Scientist: The surface this antibody Fv covers is an acidic stretch of helix and loop, with some hydrophobic side chains, on an acyl carrier protein from Eubacteriales.

The target sequence is: MGWKYFRMVNLFERSNENKLWIKNKVKEKRKEEIIMTERMKEIVAEALNVEIETLKEDTSFKEDLGADSLDLFELVMAFEEEFGVEILSEDLEKITTIKDAAAYMEAHKE

The starting design is: VH: QVQLVQSGAEVKKPGASVKVSCKAFGYTFTDHFMHWVRQAPGQGLEWVGWINPELNRTRYAQKFQGRVTMTRDTSISTAYMELSRLRSDDTAVYYCARGLKGGNNALDSWGQGTMVTVSS VL: DIQMTQSPSSVSASVGDRVTIACQASQYILNDVNWYQQRPGKAPQLLIYKTSNLHSGVPSRFSGSGSGTDFTLTINSLQPEDFATYYCQQYFNGPLTFGGGTKLEIK

Modelled complex:
């Protein structure tokens, strides 16, 4: 009874430590995403001459801001330089919002 | 049913200005870019520019930069194009056209056109 | 500016014929091409967007294809209502530019 109880308590404590570690990792990842998103908004605001306060994560470069391919090329280059992640030319069509760009960068981090 | 209704024909002298209106019906005016395209008699289509009614952002073709102003009044779902310092080669039909969603700059609904004639 | 060169400038064809209209961009533009039909005295109407997608209500006898610099509009089994001028338009880079048009005349 006692040894079995102590073993069960130790397994419970280890499970709680894993849950806390996962929770802290989620918090850290969320902070990183917020910082990246806000930095991307700064880059977009400067490149497209837009008030940063009007930009949202789901603001579309083309549909909302009217970016053409040259604008997108310049934005992509600025994102690549800032975050150190290469965006493949075949993937440019998939990057339509700041949220999309942030997700791409996160998925292609090394 | 989407409809774009433009103001009537205009006759102007060189050096004057013209302001064409385009009232939108049948959709949320601020959800789509409004483009302006002109067509000189017997000629092809020429893009003048666009306005995003939601953000009040504009972009003009370089040849019109400094002479064209695009505005809108969202309370009456109306876009405007003003062209200044008119000359005879500005004689054309001016169309407003709605941009299709999806970032393709496809013009899926067109106004009836406004003939602007510039003659001395 | 990206030039869009349409050919032919005009074509005469009979009802039931297959007609192909070509559009060539002065540079690589991905698949960023739209097509319009303009009947005499009318505003243009969208036929095809993004190279090959039929706009709502456009008959299936219309089709588009191409990529890069070379694009085509094809009308299978030409009908009397297809008598019009056709324009391609690129949206890869501003300003938006149109082809010079192809006038389709019925024999």
């Amino acid at each position: 009874m006692g040894w079995k109880y102590f073993r069960m308590v130790n397994l419970f404590e280890r499970s709680n430590e894993n849950k806390l570690w996962i929770k802290n990792k989620v918090k850290e990842k969320r902070k990183e995403e917020i910082i990246m998103t806000e930095r991307m908004k700064e880059i977009v605001a400067e490149a497209l001459n837009v008030e940063i306060e009007t930009l949202k994560e789901d603001t579309s470069f083309k549909e909302d801001l009217g970016a053409d391919s040259l604008d997108l090329f310049e934005l992509v280059m600025a994102f690549e330089e800032e975050f150190g992640v290469e965006i493949l030319s075949e993937d440019l069509e998939k990057i339509t919002t700041i949220k999309d760009a942030a997700a791409y960068m996160e998925a292609h981090k090394e | 049913q989407v409809q774009l209704v433009q103001s009537g024909a205009e006759v102007k002298k060189p050096g004057a200005s013209v302001k064409v209106s385009c009232k939108a019906f049948g959709y949320t005016f601020t959800d789509h870019f409004m483009h302006w395209v002109r067509q000189a008699p017997g000629q092809g289509l020429e893009w003048v520019g666009w306005i995003n009614p939601e953000l009040n952002r504009t972009r003009y073709a370089q040849k019109f930069q400094g002479r064209v102003t695009m505005t809108r009044d969202t309370s009456i779902s109306t876009a405007y194009m003003e062209l200044s310092r008119l000359r005879s080669d500005d004689t054309a039909v001016y169309y407003c056209a709605r941009g299709l969603k999806g970032g393709n700059n496809a013009l899926d609904s067109w106004g009836q056109g406004t003939m602007v004639t510039v003659s001395s | 500016d990206i030039q869009m060169t349409q050919s032919p400038s005009s074509v005469s064809a009979s009802v039931g014929d297959r007609v192909t209209i070509a559009c060539q961009a002065s540079q690589y533009i991905l698949n960023d091409v739209n097509w319009y039909q303009q009947r005499p005295g009318k505003a243009p109407q969208l036929l095809i967007y993004k190279t090959s997608n039929l706009h709502s209500g456009v008959p299936s006898r219309f089709s588009g294809s191409g990529s890069g610099t070379d694009f085509t509009l094809t009308i299978n089994s030409l009908q009397p209502e297809d008598f019009a001028t056709y324009y391609c338009q690129q949206y890869f880079n501003g300003p938006l530019t149109f082809g010079g048009g192809t006038k389709l005349e019925i024999k």

How do they meet?

Colleague: All structures and outcomes here are computed, not measured, and real binding may differ. Numbering is sequential along each chain; H: and L: mark the binder's heavy and light chains, and target residues have no prefix. H:Phe33 lies against Glu63, Asp64 and Gly66, H:Arg59 pairs with Asp68 and Asp71, and CDR-L3 runs along Asp68, Ser69 and Leu70.

Scientist: Does H:K101N raise, lower or preserve binding?

Colleague: It lowers predicted binding sharply. H:Lys101, in CDR-H3, only grazes Glu63, yet with asparagine the binder has no reliable placement. Positive charge may matter near this acidic surface, but so faint a contact doesn't explain the size of the loss.

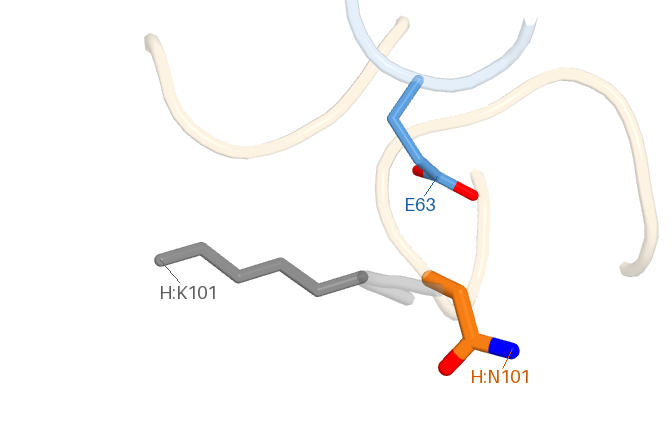
H:K101N near target Glu63, with the old side chain gray, the new one orange and the target's residues blue. Each close-up shows one of several predicted models, with close polar atoms joined by dashes; the text follows the consensus of the predictions, so the two can differ.

Scientist: Would the H:N104I candidate bind more weakly than the running best, or more strongly?

Colleague: More strongly, by prediction, so it becomes the running best. H:Asn104 in CDR-H3 has no lasting contact, whereas isoleucine rests on Gly66. Glycine leaves its backbone accessible, and covering it may outweigh the loss of the H:Gly102 backbone hydrogen bond to Glu63 and the L:Lys50 salt bridge to Glu93.

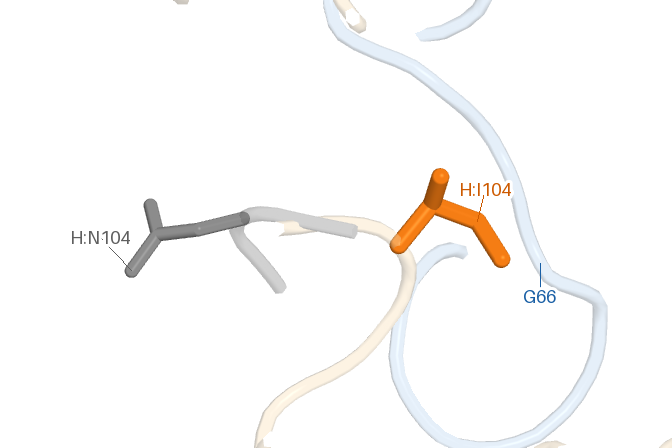
H:N104I beside target Gly66, with the old binder laid onto the new pose.

Scientist: Is the H:R57V/H:G103Y candidate going to bind worse?

Colleague: No, it is predicted to bind better, and both edits carry forward. In CDR-H2, H:Arg57 leans on Leu65, while valine just brushes Val50 and Thr54. In CDR-H3, H:Gly103 skims Lys62 and Glu63, and tyrosine skims only Glu63. The gains lie elsewhere: H:Phe33 meets Asp64, H:Trp50 meets Leu65, and H:Gly102 recovers its bond to Glu63. The loops may settle more snugly, though neither edit can take the credit alone.

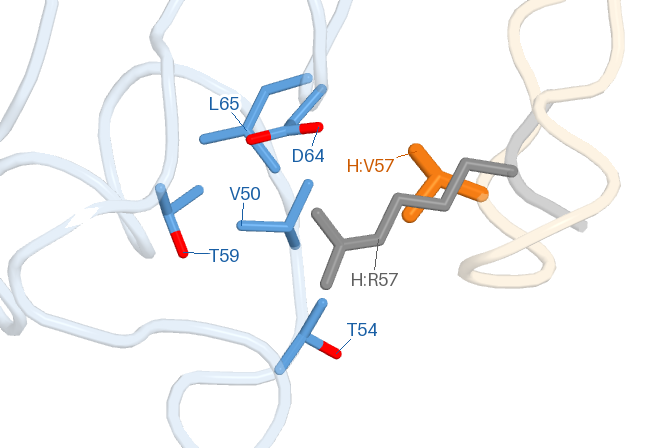
H:R57V among target Val50, Thr54, Asp64 and Leu65.

Scientist: Would H:R59N disrupt binding?

Colleague: Yes, modelled binding weakens. H:Arg59 in CDR-H2 forms salt bridges with Asp68 and Asp71, while asparagine keeps no stable contact. It is probably too short, and it lacks the charge to complement those carboxylates.

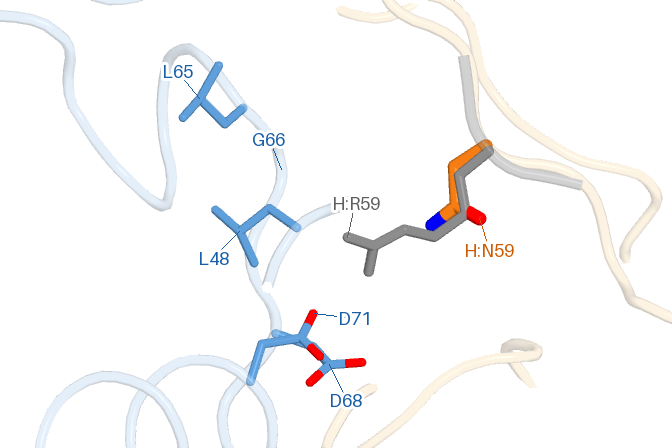
H:R59N with target Leu65, Gly66, Asp68 and Asp71.

Scientist: Suppose H:R59V goes in instead. What happens to binding?

Colleague: Predicted binding decreases greatly. Valine cannot replace the salt bridges to Asp68 and Asp71, and no convincing complex emerges. With a polar and a hydrophobic replacement both faring worse, arginine's charge and reach seem to be what counts, and it stays.

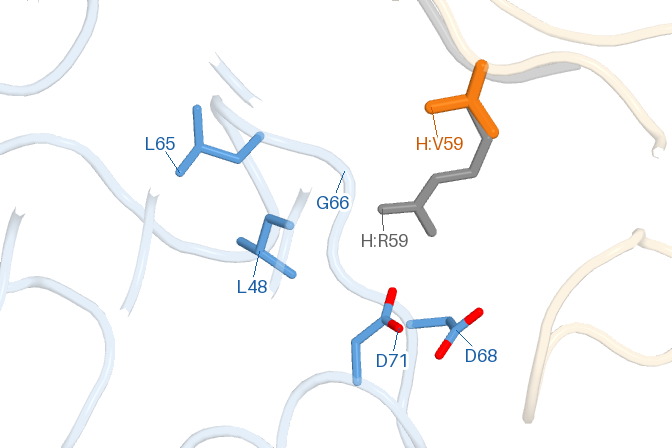
H:R59V laid onto the earlier design's pose, near target Asp68 and Asp71.

Scientist: Does the L:N93D candidate hold on to the target more tightly?

Colleague: Seemingly not; its computed grip is far looser. L:Asn93 in CDR-L3 sits against Leu70. Aspartate keeps that contact but brings a negative charge close to Asp68 and Asp71, and the H:Gly102 bond to Glu63 disappears. Since the side chain's shape hardly changes, repulsion is the likely cause.

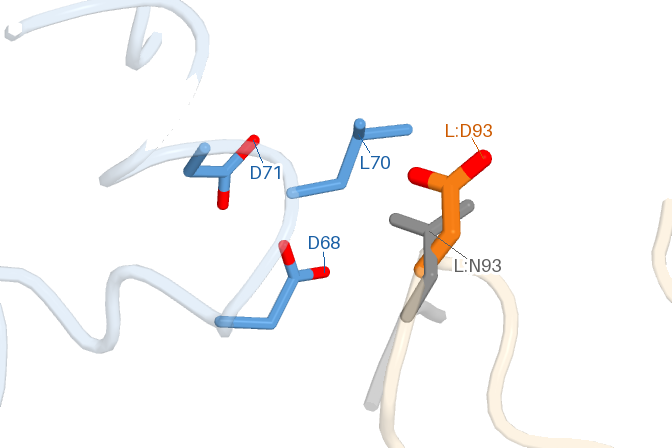
L:N93D beside target Asp68, Leu70 and Asp71.

Scientist: Tell me whether L:F92R raises, lowers or preserves binding.

Colleague: It roughly preserves it in the prediction. L:Phe92 in CDR-L3 touches Ser69, Leu70 and Phe73, and its backbone hydrogen-bonds to those of Ser69 and Leu70. Arginine keeps only the packing and backbone bond with Ser69. Elsewhere H:Val57 settles against Val50, while H:Arg59 loses Asp68, H:Gly102 loses Glu63 and H:Ile104 loses Gly66. The contacts don't explain why those losses cost so little. The running best keeps phenylalanine.

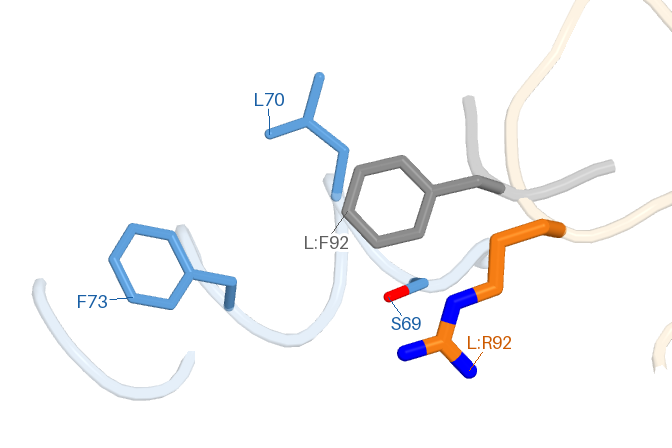
L:F92R with target Ser69, Leu70 and Phe73.

Scientist: Would H:F33H/L:L30F make binding weaker or stronger?

Colleague: Much weaker is the expectation. H:Phe33 in CDR-H1 covers Glu63, Asp64 and Gly66, and L:Leu30 in CDR-L1 touches Phe73; the edited binder cannot be placed with confidence. The smaller, more polar histidine may cover its patch poorly, or the new phenylalanine may crowd Phe73. This pair doesn't separate those possibilities.

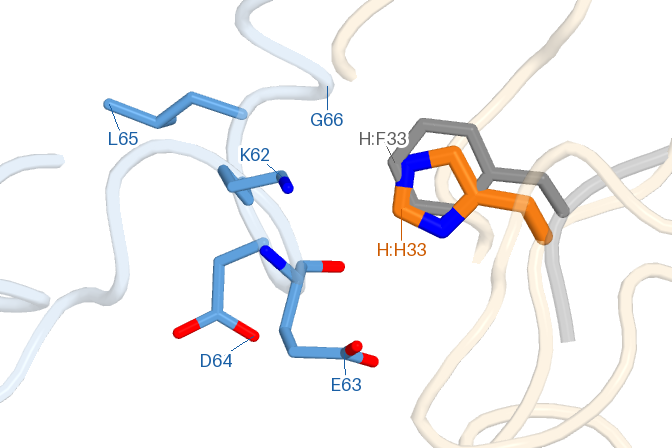
H:F33H over target Lys62 through Gly66.

Scientist: Is the H:F33Q/L:F92Y candidate going to bind worse?

Colleague: Yes, far worse, as modelled. The original rings lie on Glu63, Asp64 and Gly66 on the heavy side, and on Ser69, Leu70 and Phe73 on the light side. Afterwards there is no trustworthy arrangement to inspect. Glutamine removes a flat ring while tyrosine only adds a hydroxyl, but this candidate alone cannot assign blame.

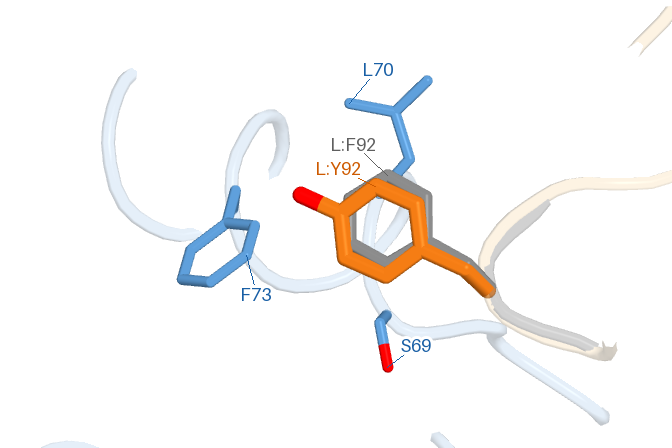
L:F92Y laid onto the earlier design's pose, beside target Ser69, Leu70 and Phe73.

Scientist: Would H:N52R disrupt binding?

Colleague: Yes, severe disruption is predicted. H:Asn52 in CDR-H2 hydrogen-bonds to the backbone of Asp64, and with arginine the docking becomes uncertain. A positive charge might look attractive near an aspartate, but this backbone contact probably needs a short side chain at just that distance.

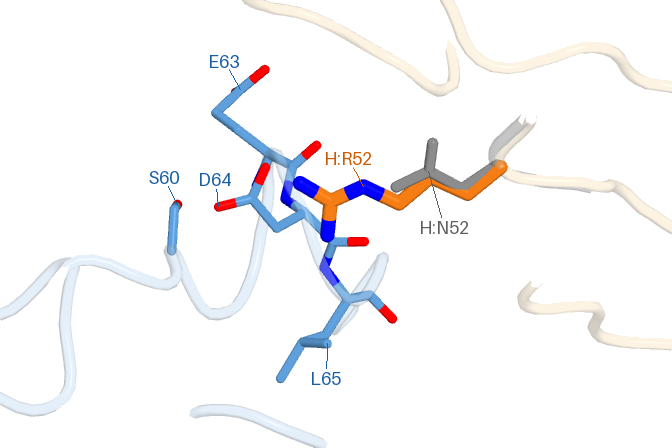
H:N52R laid onto the earlier design's pose, near target Ser60, Glu63, Asp64 and Leu65.

Scientist: If L:P95S is introduced, what happens to binding?

Colleague: Computed binding falls steeply. L:Pro95 has no persistent contact with the target, and the serine version finds no clear binding position, so contacts don't account for this. Proline restricts the backbone and may hold CDR-L3 in the shape its neighbours need.

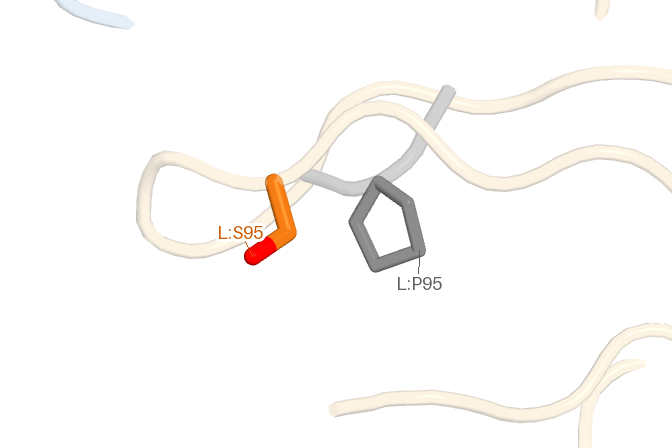
L:P95S, with no target residue close enough to be drawn.

Scientist: Does the H:F33Y/H:K101R candidate grip more tightly?

Colleague: Apparently not; its predicted hold is much weaker. H:Phe33 spans Glu63, Asp64 and Gly66, while H:Lys101 has no steady partner in the running best. Both edits are conservative, yet together they leave no dependable complex. The added hydroxyl or the bulkier charged group could be responsible.

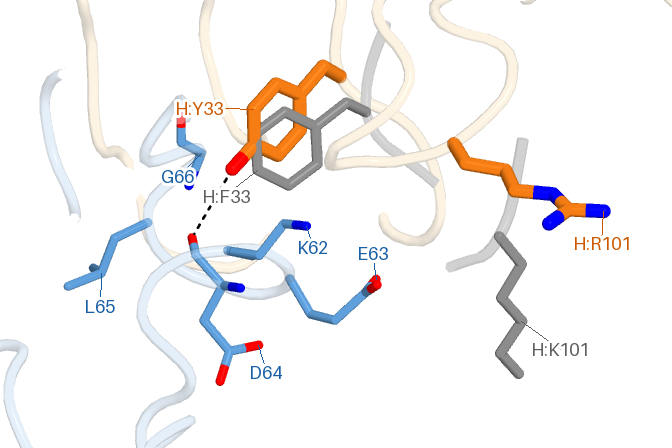
H:F33Y/H:K101R near target Lys62 through Gly66.

Scientist: Does H:F33T by itself raise, lower or preserve binding?

Colleague: It lowers modelled binding a great deal. Where phenylalanine covers Glu63, Asp64 and Gly66, threonine scarcely reaches Glu63. H:Arg59 also loses its bridge to Asp68, and H:Ile104 comes off Gly66. This edit isolates the position, and suggests that the ring both supplies contact and helps seat the neighbouring loops.

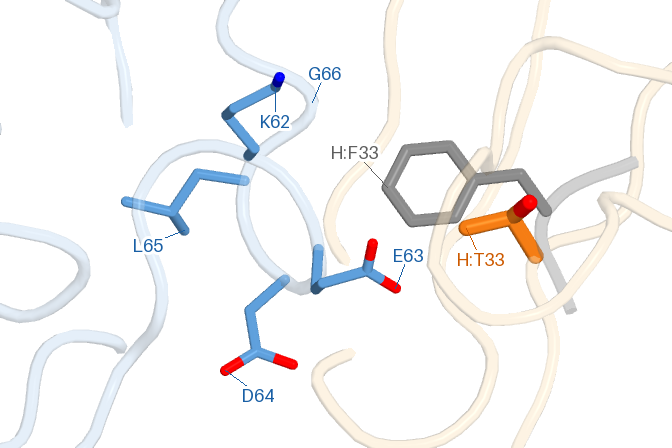
H:F33T over target Lys62 through Gly66.

Scientist: Would the L:N93I candidate be a weaker binder than the running best, or a stronger one?

Colleague: Stronger, the prediction says, and it becomes the running best. Like asparagine, isoleucine lies against Leu70, but it probably offers a better hydrophobic match, without aspartate's charge. H:Val57 gains contact with Val50, and the L:Phe92 backbone gains a hydrogen bond to Ser69 while losing its bond to Leu70. Hydrogen bonds from H:Gly102 to Glu63 and from L:Asp32 to Ser69 also go.

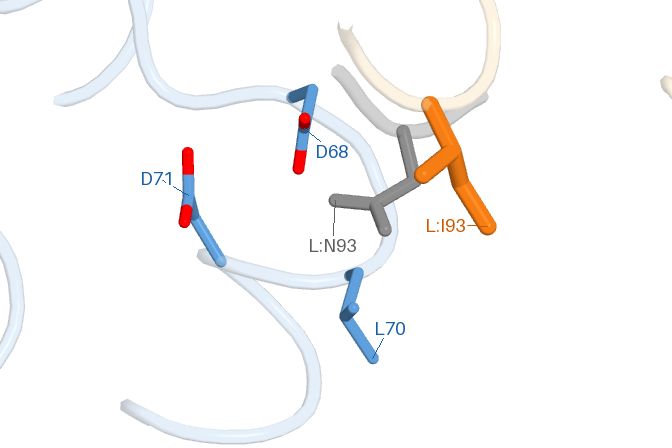
L:N93I beside target Asp68, Leu70 and Asp71.

Scientist: Is L:F92Y alone going to make binding worse?

Colleague: No, predicted binding is about equal, so phenylalanine stays. Either ring rests on Ser69 with the same backbone hydrogen bonds. Together with the arginine result, that suggests the backbone matters most here. It also points toward H:F33Q as the trouble in the earlier pair, although the neighbouring L:Ile93 is new since then.

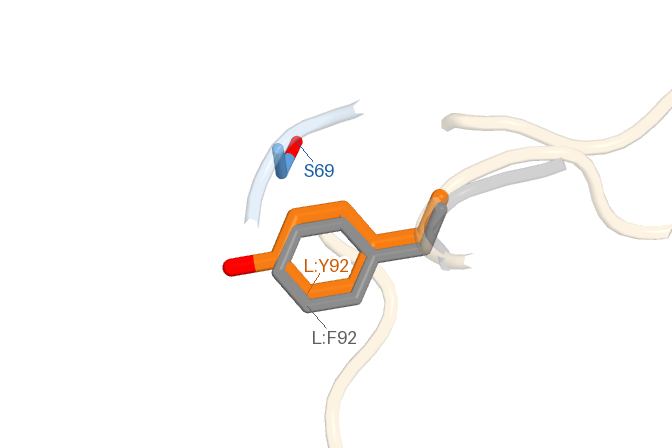
L:F92Y beside target Ser69.

Scientist: Would H:F33N/H:L55V disrupt binding?

Colleague: Yes, binding is expected to suffer badly. H:Phe33 covers Glu63, Asp64 and Gly66, and H:Leu55 in CDR-H2 touches Thr54 and Asp64. With both shortened, the binder has no well-defined seat. Lost packing around Asp64 is plausible, though each edit's share is unknown.

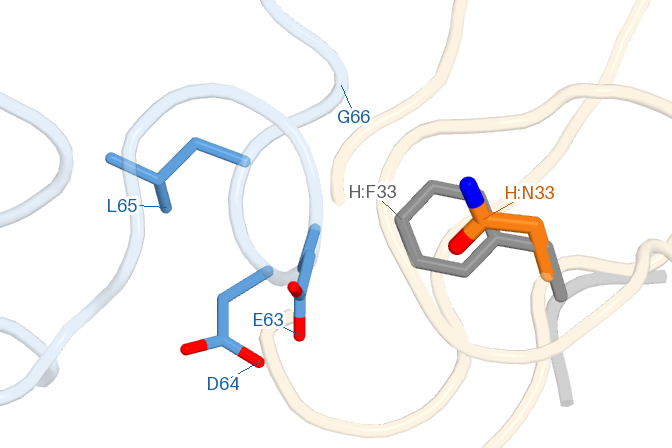
H:F33N near target Glu63, Asp64, Leu65 and Gly66.

Scientist: Which design ranks highest overall?

Colleague: The one carrying H:R57V/H:G103Y/H:N104I/L:N93I. It is predicted to bind far better than the start, with a confidently modelled interface.

Its sequence is: VH: QVQLVQSGAEVKKPGASVKVSCKAFGYTFTDHFMHWVRQAPGQGLEWVGWINPELNVTRYAQKFQGRVTMTRDTSISTAYMELSRLRSDDTAVYYCARGLKGYINALDSWGQGTMVTVSS VL: DIQMTQSPSSVSASVGDRVTIACQASQYILNDVNWYQQRPGKAPQLLIYKTSNLHSGVPSRFSGSGSGTDFTLTINSLQPEDFATYYCQQYFIGPLTFGGGTKLEIK

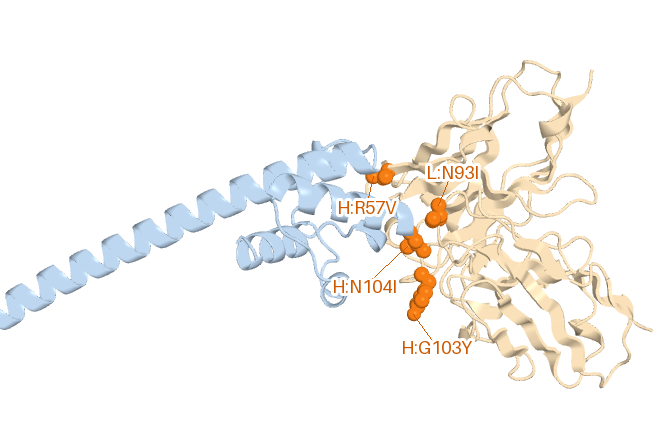
The whole final complex, with the target pale blue, the binder pale orange and the side chains that differ from the start as orange spheres.

Scientist: So what does this target want from a binder?

Colleague: The predictions favor hydrophobic cover over Glu63 through Gly66, supplied by H:Phe33, H:Trp50 and H:Leu55, with the short, polar H:Asn52 bonding to the Asp64 backbone. They favor a long, positive side chain at H:Arg59, which pairs with Asp71 in the final complex. In CDR-L3, they favor hydrophobic L:Ile93 against Leu70, flanked by backbone hydrogen bonds from L:Phe92 to Ser69 and from L:Gly94 to Asp68. Arginine or tyrosine can stand in for L:Phe92. H:Ile104 is favored too, though its Gly66 contact is not a firm feature of the final interface, and H:Val57 and H:Tyr103 are supported only as a pair.

They argue against negative charge beside Asp68 and Asp71, against replacing H:Phe33 or H:Arg59, and against assuming that an acidic target welcomes arginine anywhere, as H:N52R illustrates. They also favor keeping H:Lys101 and L:Pro95, which seem to matter despite making little or no contact with the target.